An isoleucine on a strand of the sporulation protein YqfC, from a Syntrophomonadaceae bacterium, sat at the heart of this binding site, offering a hydrophobic surface among polar and charged neighbours. The binder was a 125-residue nanobody. All structures and binding effects described here were inferred by computation, not observed in experiments.

Target sequence: MKGRDPKDKVQQTLTRLLEMPPDLTLDLPKLTLIGNIQLIVENHRGLIEFGPNRTIINSSRWPIILNGRNLMVRSIRTDELTIEGVIDSITFGD

Starting nanobody: QVQLVESGGGSVQAGGSLRLSCAASGSTSSIKAMGWFRQAPGKEREGVAALITSTGDTYYANSVKGRFTVSLDNAKNTVYLQMNSLKPEDTALYYCAAVTVDIDDELDPFLYLYWGQGTQVTVSA

The predicted pose of the binder on its target:
Amino acid sequence: MKGRDPKDKVQQTLTRLLEMPPDLTLDLPKLTLIGNIQLIVENHRGLIEFGPNRTIINSSRWPIILNGRNLMVRSIRTDELTIEGVIDSITFGD
Amino acid sequence: QVQLVESGGGSVQAGGSLRLSCAASGSTSSIKAMGWFRQAPGKEREGVAALITSTGDTYYANSVKGRFTVSLDNAKNTVYLQMNSLKPEDTALYYCAAVTVDIDDELDPFLYLYWGQGTQVTVSA
Repeated sequence: MKGRDPKDKVQQTLTRLLEMPPDLTLDLPKLTLIGNIQLIVENHRGLIEFGPNRTIINSSRWPIILNGRNLMVRSIRTDELTIEGVIDSITFGD
Repeated sequence: QVQLVESGGGSVQAGGSLRLSCAASGSTSSIKAMGWFRQAPGKEREGVAALITSTGDTYYANSVKGRFTVSLDNAKNTVYLQMNSLKPEDTALYYCAAVTVDIDDELDPFLYLYWGQGTQVTVSA
């Protein structure tokens, strides 16, 4: 999807070969989903919106939009942010 | 859950003083840190001063150390920012913010969950 340019694919391969996670090299948010009940976001830029049914996390690329039920901020640190609750969908804004 | 209302902004000449107030209401017992942030036109929001509610520990940006003092009145759920020796560079919209979880950088605006509407501080030369 992204990476239609051959340079983009080479860059991702080089990042992997240098043992660096792509999110550190490309300044991408890294999302870790545990079931549908917990989302951990690394490389975040804080929260645009938070609430029990809708939470929007900022990043350097695009907002990360959660829709769900009983969503709450479990923890927030400089390197990671954790959302807990029932996550119904995750979309990426523009 | 937490509402914050700032007051005390205004215009003052360089060298003057102002005291900002931020009244917290709602689920105030859950607040872990409160802080003051500012944003000048065309610049990013930056941390000014903050405190940890359970310990009273305070944190200051280098640009305001020795001039600004943050304090908390627990009985009124109100945090204050005493600003002395004001400079034109301190001109900004000042925001009060709060967070209900422990954080690891008290001056990082990205970690705060609740925000007030802001109060303008203008310092003329």

Numbering is sequential along each chain, with no antibody scheme. The starting design engaged the target through its CDR3 loop, covering that isoleucine, Ile76, along with Arg77, Thr78, Arg45, Leu47 and Phe50. Each mutant carried several nanobody substitutions and was compared with the baseline, the best design up to that point.

## Mutant 1: positions 102, 103 and 108

The substitutions were Asp102 to Gly, Ile103 to Arg and Asp108 to Pro. The first two residues had grazed the target's Ile76, the third its Thr78. This mutant ranked far lower, with no reliable binding pose. Glycine loosens a backbone and proline constrains it, so CDR3 may have changed shape.

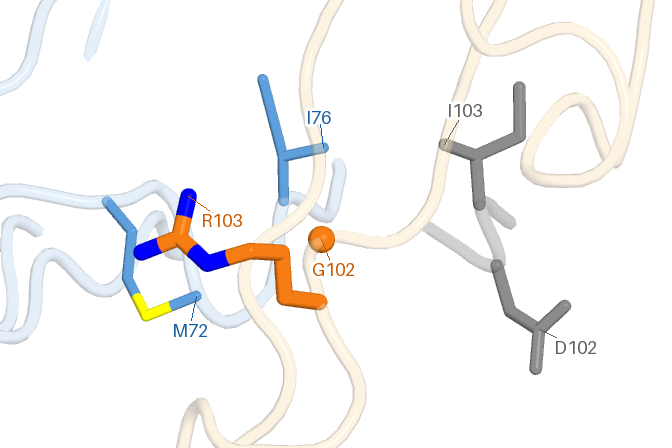
Ile103 to Arg and Asp102 to Gly, overlaid on the baseline pose near Met72 and Ile76, with old side chains gray, new ones orange and target residues blue. Throughout, dashed lines are the polar contacts of just the one model drawn; the discussion ignores those that don't recur across predictions.

## Mutant 2: positions 102, 105 and 110

Next came Asp102 to Glu, Asp105 to Ser and Phe110 to Trp, at residues that brushed the target's Ile76, packed against Thr78 and rested on Arg45, respectively. The modelled interaction got weaker. Glu102 and Trp110 kept their predecessors' contacts, but the smaller Ser105 scarcely reached Thr78, a possible source of the loss.

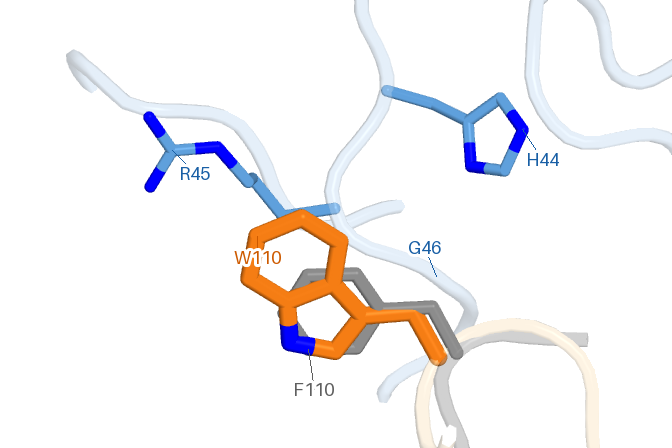
Phe110 to Trp beside the target's His44, Arg45 and Gly46.

## Mutant 3: positions 108, 110 and 113

This mutant combined Asp108 to Leu, Phe110 to Tyr and Leu113 to Ile. Asp108 had skimmed the target's Thr78, Phe110 had met Arg45, and Leu113 had covered Leu47 and Phe50. It underperformed badly in silico and could not be placed confidently, leaving no contacts to explain why.

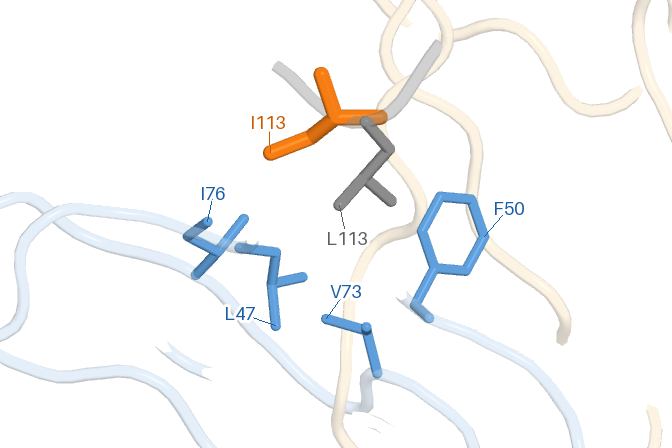
Leu113 to Ile, overlaid on the baseline pose near the target's Leu47, Phe50, Val73 and Ile76.

## Mutant 4: positions 33 and 110

Ala33 to Ser changed a CDR1 residue with no steady target contact, while Phe110 to Asn replaced the ring against the target's Arg45. The ranking was essentially unchanged, and the baseline stayed. Asn110 still packed against Arg45 and Ser33 made no lasting contact, suggesting that position 110 did not need an aromatic ring.

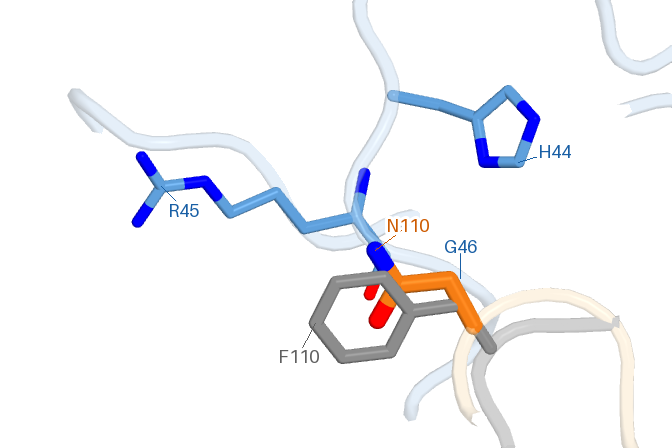
Phe110 to Asn next to the target's His44, Arg45 and Gly46.

## Mutant 5: positions 108, 110 and 111

Asp108 to Leu and Phe110 to Tyr, by the target's Thr78 and Arg45, returned with Leu111 to Phe. Leu111 had spanned the target's Ile76, Arg77 and Thr78. The set was predicted to destabilize the complex severely, and no dependable pose emerged. The pair shared with mutant 3 was a suspect, though a ring at 111 might also have crowded the interface.

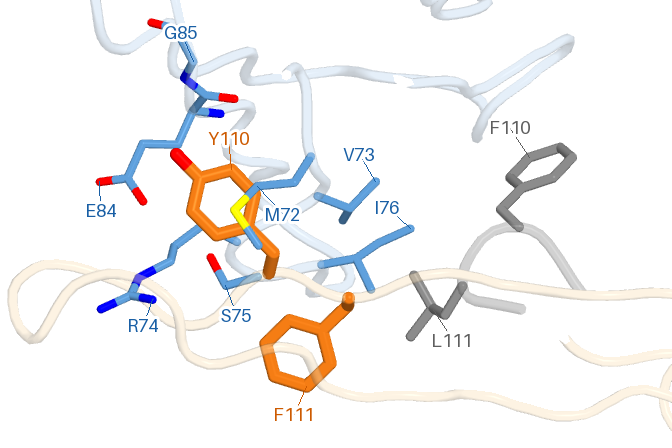
Leu111 to Phe and Phe110 to Tyr, overlaid on the baseline pose, with target residues including Met72 through Ile76.

## Mutant 6: positions 109 and 110

Pro109 to Lys altered a residue without a steady target contact, and Phe110 to Arg altered the one lying on the target's Arg45. The pair outperformed the baseline in silico and was carried forward.

Arg110 kept that packing and added hydrogen bonds to the target backbone at His44 and Thr78. Arginine's long side chain ends in several hydrogen-bond donors, well suited to backbone carbonyls, and these bonds plausibly outweighed the nearby positive charge of Arg45. Lys109 made no steady contact, but removing proline may also have mattered.

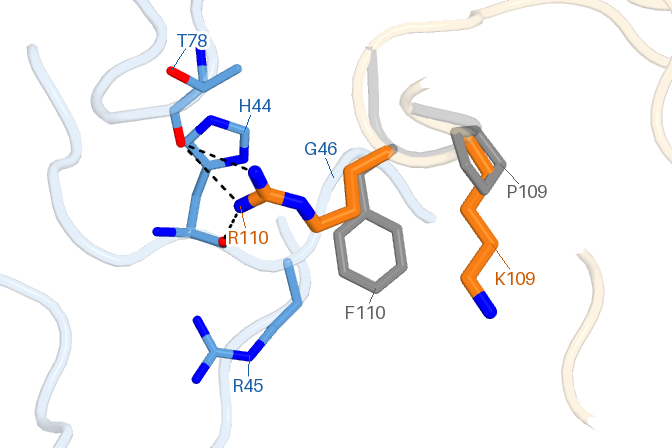
Phe110 to Arg and Pro109 to Lys, with the target's His44, Arg45, Gly46 and Thr78.

## Mutant 7: positions 57 and 101

Asp57 to Thr changed a CDR2 residue with no regular target contact. Val101 to Leu lengthened a side chain that now touched the target's Ser75 and Ile76. The mutant ranked far below the new baseline. Its pose was uncertain, and the earlier contacts offered no explanation.

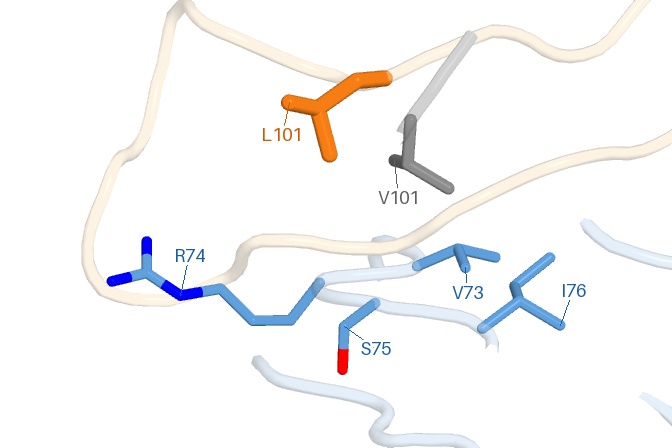
Val101 to Leu, overlaid on the baseline pose along the target's Val73 through Ile76.

## Mutant 8: positions 57 and 102

Here Asp57 to Thr, outside the contact surface, accompanied Asp102 to Glu, on the fringe of the target's Ile76. The modelled interaction became much weaker, with no trustworthy pose. Mutant 2 had held a pose with Glu102, so suspicion leaned toward Thr57 in this background.

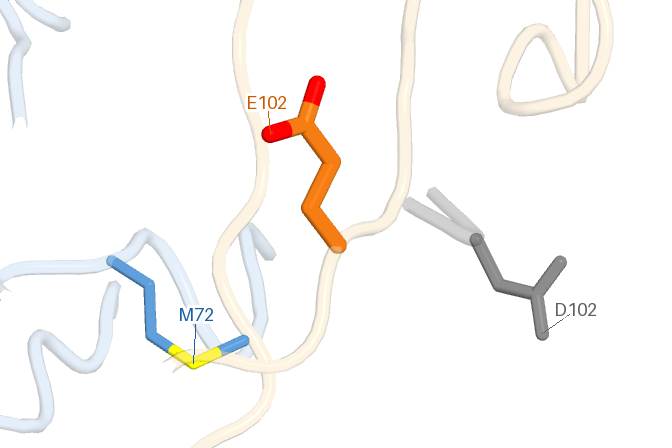
Asp102 to Glu, overlaid on the baseline pose near the target's Met72.

## Mutant 9: positions 56, 57 and 101

Gly56 to Leu joined Asp57 to Thr and Val101 to Leu. Neither CDR2 residue had steadily touched the target, while Val101 lay against its Ser75 and Ile76. The trio was predicted to stabilize the complex and became the baseline.

Leu101 extended along the target's Val73, Arg74, Ser75 and Ile76, probably burying more of the strand than valine could, although the nanobody's Leu113 lost a contact with Ile76. Yet only Leu56 separated this design from mutant 7, and neither it nor Thr57 contacted the target steadily. Its benefit was presumably indirect, perhaps through loop shape.

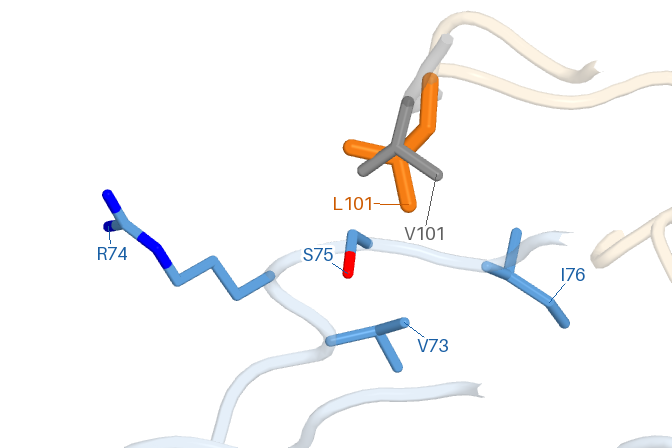
Val101 to Leu against the target's Val73, Arg74, Ser75 and Ile76.

## Mutant 10: positions 101 and 103

Leu101 to Glu replaced the residue covering the target's Val73 through Ile76, and Ile103 to Trp enlarged one that just reached Ile76. The ranking fell steeply, and no convincing pose remained. Burying a charge against hydrophobic side chains may have been costly, as may tryptophan's bulk.

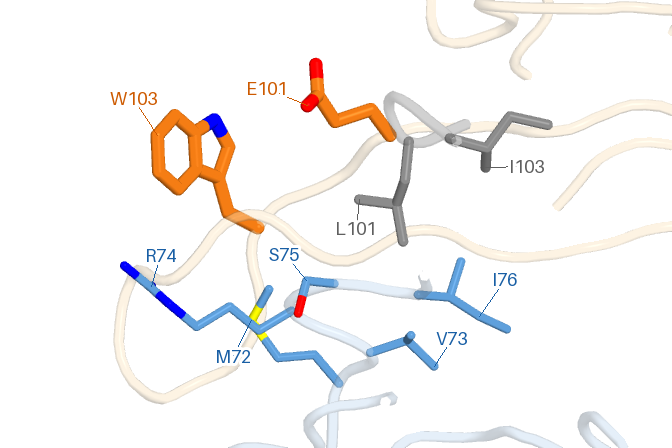
Leu101 to Glu and Ile103 to Trp, overlaid on the baseline pose beside the target's Met72 through Ile76.

## Mutant 11: positions 104 and 110

The substitutions were Asp104 to Pro and Arg110 to Pro. Asp104 had formed a salt bridge with the target's Arg77 and hydrogen bonds to Thr78, and Arg110 had bonded to the His44 and Thr78 backbone. A large destabilization was predicted, without a reliable pose. Proline could supply none of those side-chain bonds and may have distorted the loop.

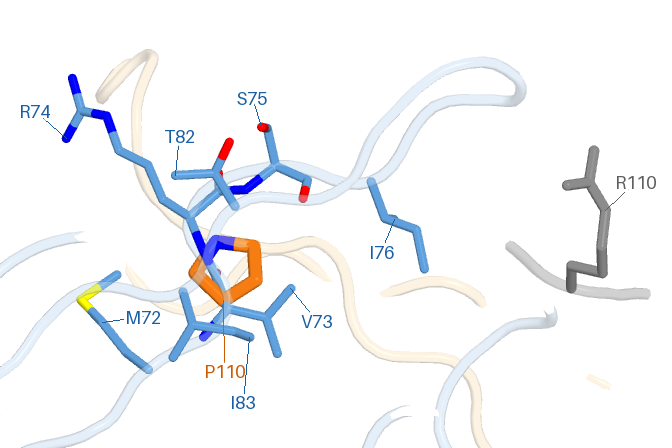
Arg110 to Pro, overlaid on the baseline pose, with the target's Met72 through Ile76, Thr82 and Ile83.

## Mutant 12: positions 102, 111 and 113

Asp102 to Phe came with Leu111 to Gly and Leu113 to Pro. The aspartate had grazed the target's Ile76, Leu111 had covered Ile76 through Thr78, and Leu113 had met Phe50. The design underperformed by a wide margin in silico and found no settled pose. Losing both leucines probably stripped away much of the hydrophobic packing.

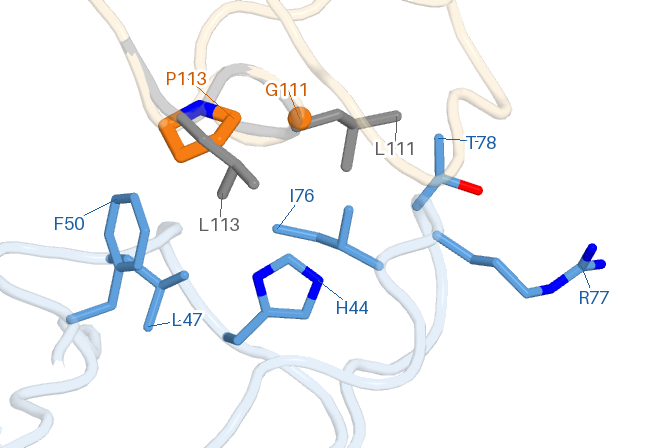
Leu111 to Gly and Leu113 to Pro, overlaid on the baseline pose, with target residues including Phe50 and Ile76 through Thr78.

## Mutant 13: positions 101 and 114

Leu101 to Tyr put a ring where leucine had followed the target's Val73 through Ile76, while Tyr114 to Phe removed a hydroxyl from a residue against its Phe50. The modelled interaction weakened sharply, and the pose was unreliable. Tyrosine may have been too bulky at 101, though the lost hydroxyl could also have counted.

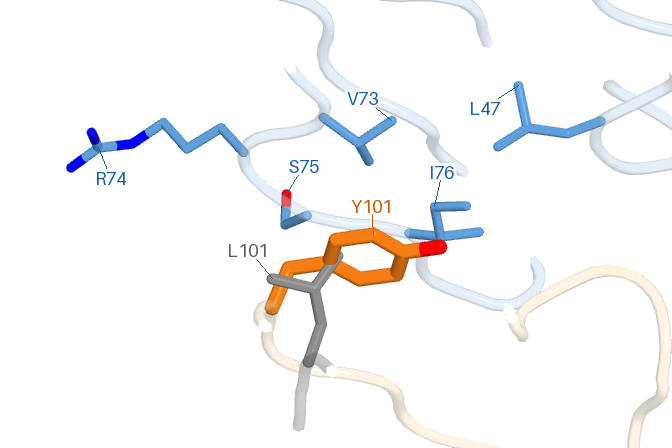
Leu101 to Tyr near the target's Leu47 and Val73 through Ile76.

## Mutant 14: positions 104, 105 and 108

Three acidic residues changed: Asp104 to Asn, Asp105 to Glu and Asp108 to Asn. All had touched the target's Thr78, Asp108 only lightly, and Asp104 had also paired with Arg77. This mutant ranked much lower and lacked a credible pose. Neutral asparagine cannot form a salt bridge, which may have outweighed any relief from repulsion by the target's Asp79.

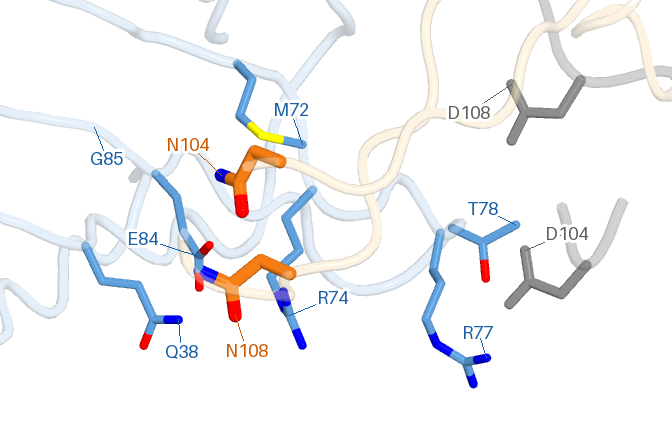
Asp104 to Asn and Asp108 to Asn, overlaid on the baseline pose, with target residues including Arg74, Arg77 and Thr78.

## Mutant 15: positions 101, 109 and 110

Leu101 to Val and Lys109 to Pro restored starting residues, alongside Arg110 to His. Leu101 had lined the target's strand, Lys109 had no steady partner, and Arg110 had bridged the target's His44 and Thr78. Together they were predicted to destabilize the complex greatly.

Val101 reached only Ile76, and His110 packed against Arg45 without either backbone hydrogen bond. The nanobody's Leu113 regained the target's Leu47 and Ile76, but that apparently could not make up for the two shorter side chains.

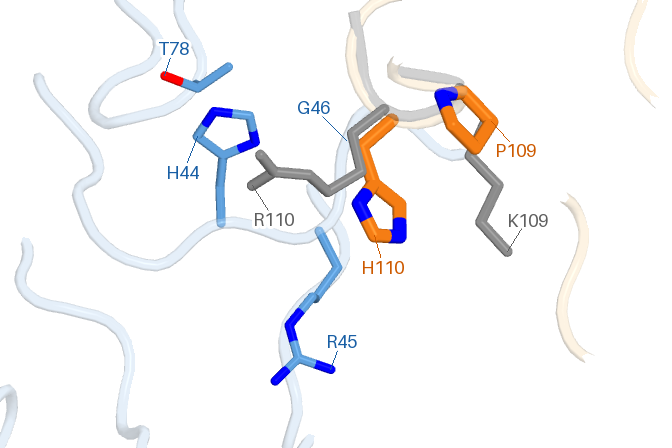
Arg110 to His and Lys109 to Pro, with the target's His44, Arg45, Gly46 and Thr78.

## Mutant 16: positions 103, 105 and 111

This set comprised Ile103 to Val at the edge of the target's Ile76, Asp105 to Tyr against Thr78, and Leu111 to Phe over Ile76 through Thr78. It underperformed heavily in silico, with no secure pose. Two new rings may have overcrowded the area around Thr78.

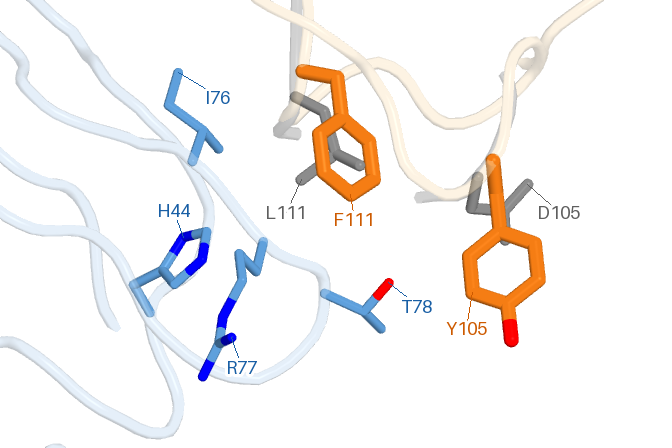
Leu111 to Phe and Asp105 to Tyr beside the target's His44, Ile76, Arg77 and Thr78.

## Mutant 17: positions 105 and 114

Asp105 to Ser and Tyr114 to Phe trimmed residues resting on the target's Thr78 and Phe50, respectively. The modelled interaction got far weaker, and the nanobody could not be positioned confidently. Both substitutions had appeared in lower-ranking mutants, so either might have been responsible.

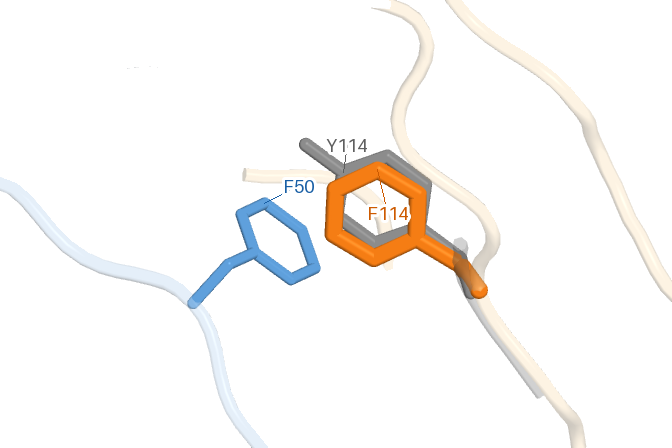
Tyr114 to Phe, overlaid on the baseline pose by the target's Phe50.

## Mutant 18: positions 101, 104 and 113

Leu101 to Lys, Asp104 to Glu and Leu113 to Val altered the contacts with the target's Val73 through Ile76, its Arg77 and Thr78, and its Phe50, in that order. The ranking dropped a long way, and no firm pose was found. Lysine brought positive charge toward the target's Arg74, while glutamate may have overshot aspartate's hydrogen-bond geometry.

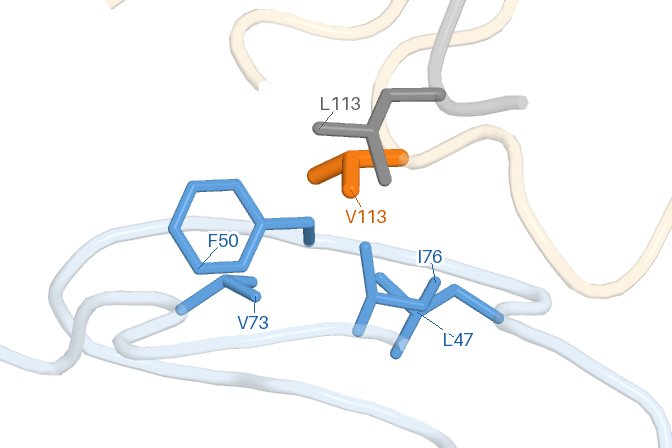
Leu113 to Val among the target's Leu47, Phe50, Val73 and Ile76.

## Mutant 19: positions 101, 105 and 114

Leu101 to Tyr was combined with Asp105 to Gly and Tyr114 to Trp, replacing residues packed against the target's Val73 through Ile76, Thr78 and Phe50, respectively. Strong destabilization was predicted, again without a dependable pose. Larger rings may have fitted poorly, and glycine left no side chain to meet Thr78.

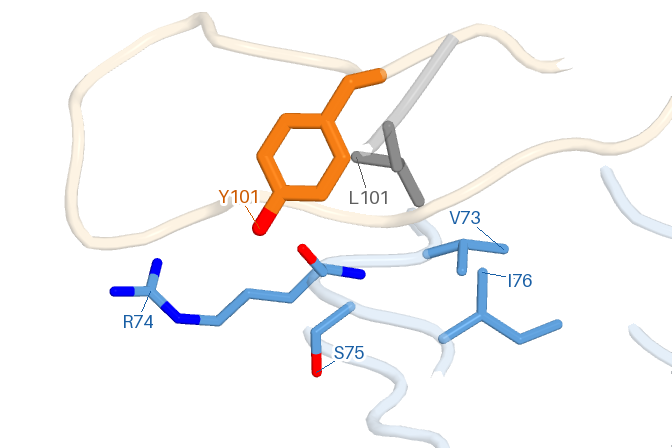
Leu101 to Tyr, overlaid on the baseline pose along the target's Val73 through Ile76.

## The overall best design

Mutant 9 was the best design, carrying Gly56 to Leu, Asp57 to Thr, Val101 to Leu, Pro109 to Lys and Phe110 to Arg. It ranked far higher than the start, although its predicted interface was only moderately confident.

Final nanobody: QVQLVESGGGSVQAGGSLRLSCAASGSTSSIKAMGWFRQAPGKEREGVAALITSTLTTYYANSVKGRFTVSLDNAKNTVYLQMNSLKPEDTALYYCAAVTLDIDDELDKRLYLYWGQGTQVTVSA

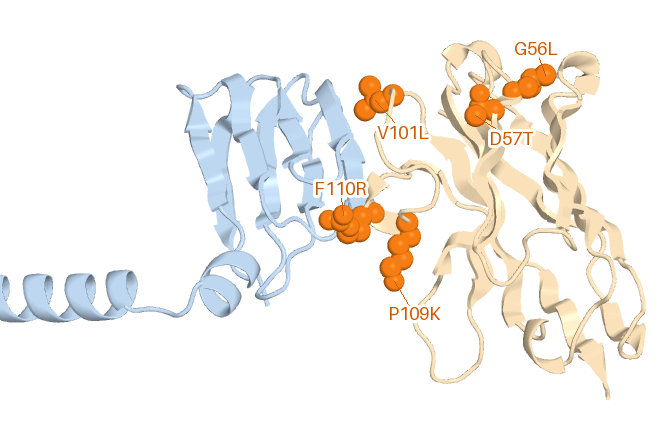
The whole final complex, with the target pale blue, the nanobody pale orange and side chains that differ from the start as orange spheres.

## What the target wanted

The predictions favored a CDR3 that paired hydrophobic packing with well-placed polar groups. Leucines at 101 and 111 covered the target's stretch from Val73 to Thr78, while Leu113 and Tyr114 met its Phe50. A short acid at 104 paired with the target's Arg77 and bonded to Thr78, with Asp105 packed alongside. Arginine at 110 reached the target backbone at His44 and Thr78. Outside CDR3, Thr57 and Leu101 were favored only together with Leu56.

The predictions argued against charged or aromatic residues at 101, phenylalanine at 111, replacing the aspartates at 104 and 105, and introducing glycine or proline at CDR3 contact positions. Because those substitutions always came in groups, these cautions applied more firmly to the combinations than to any single residue.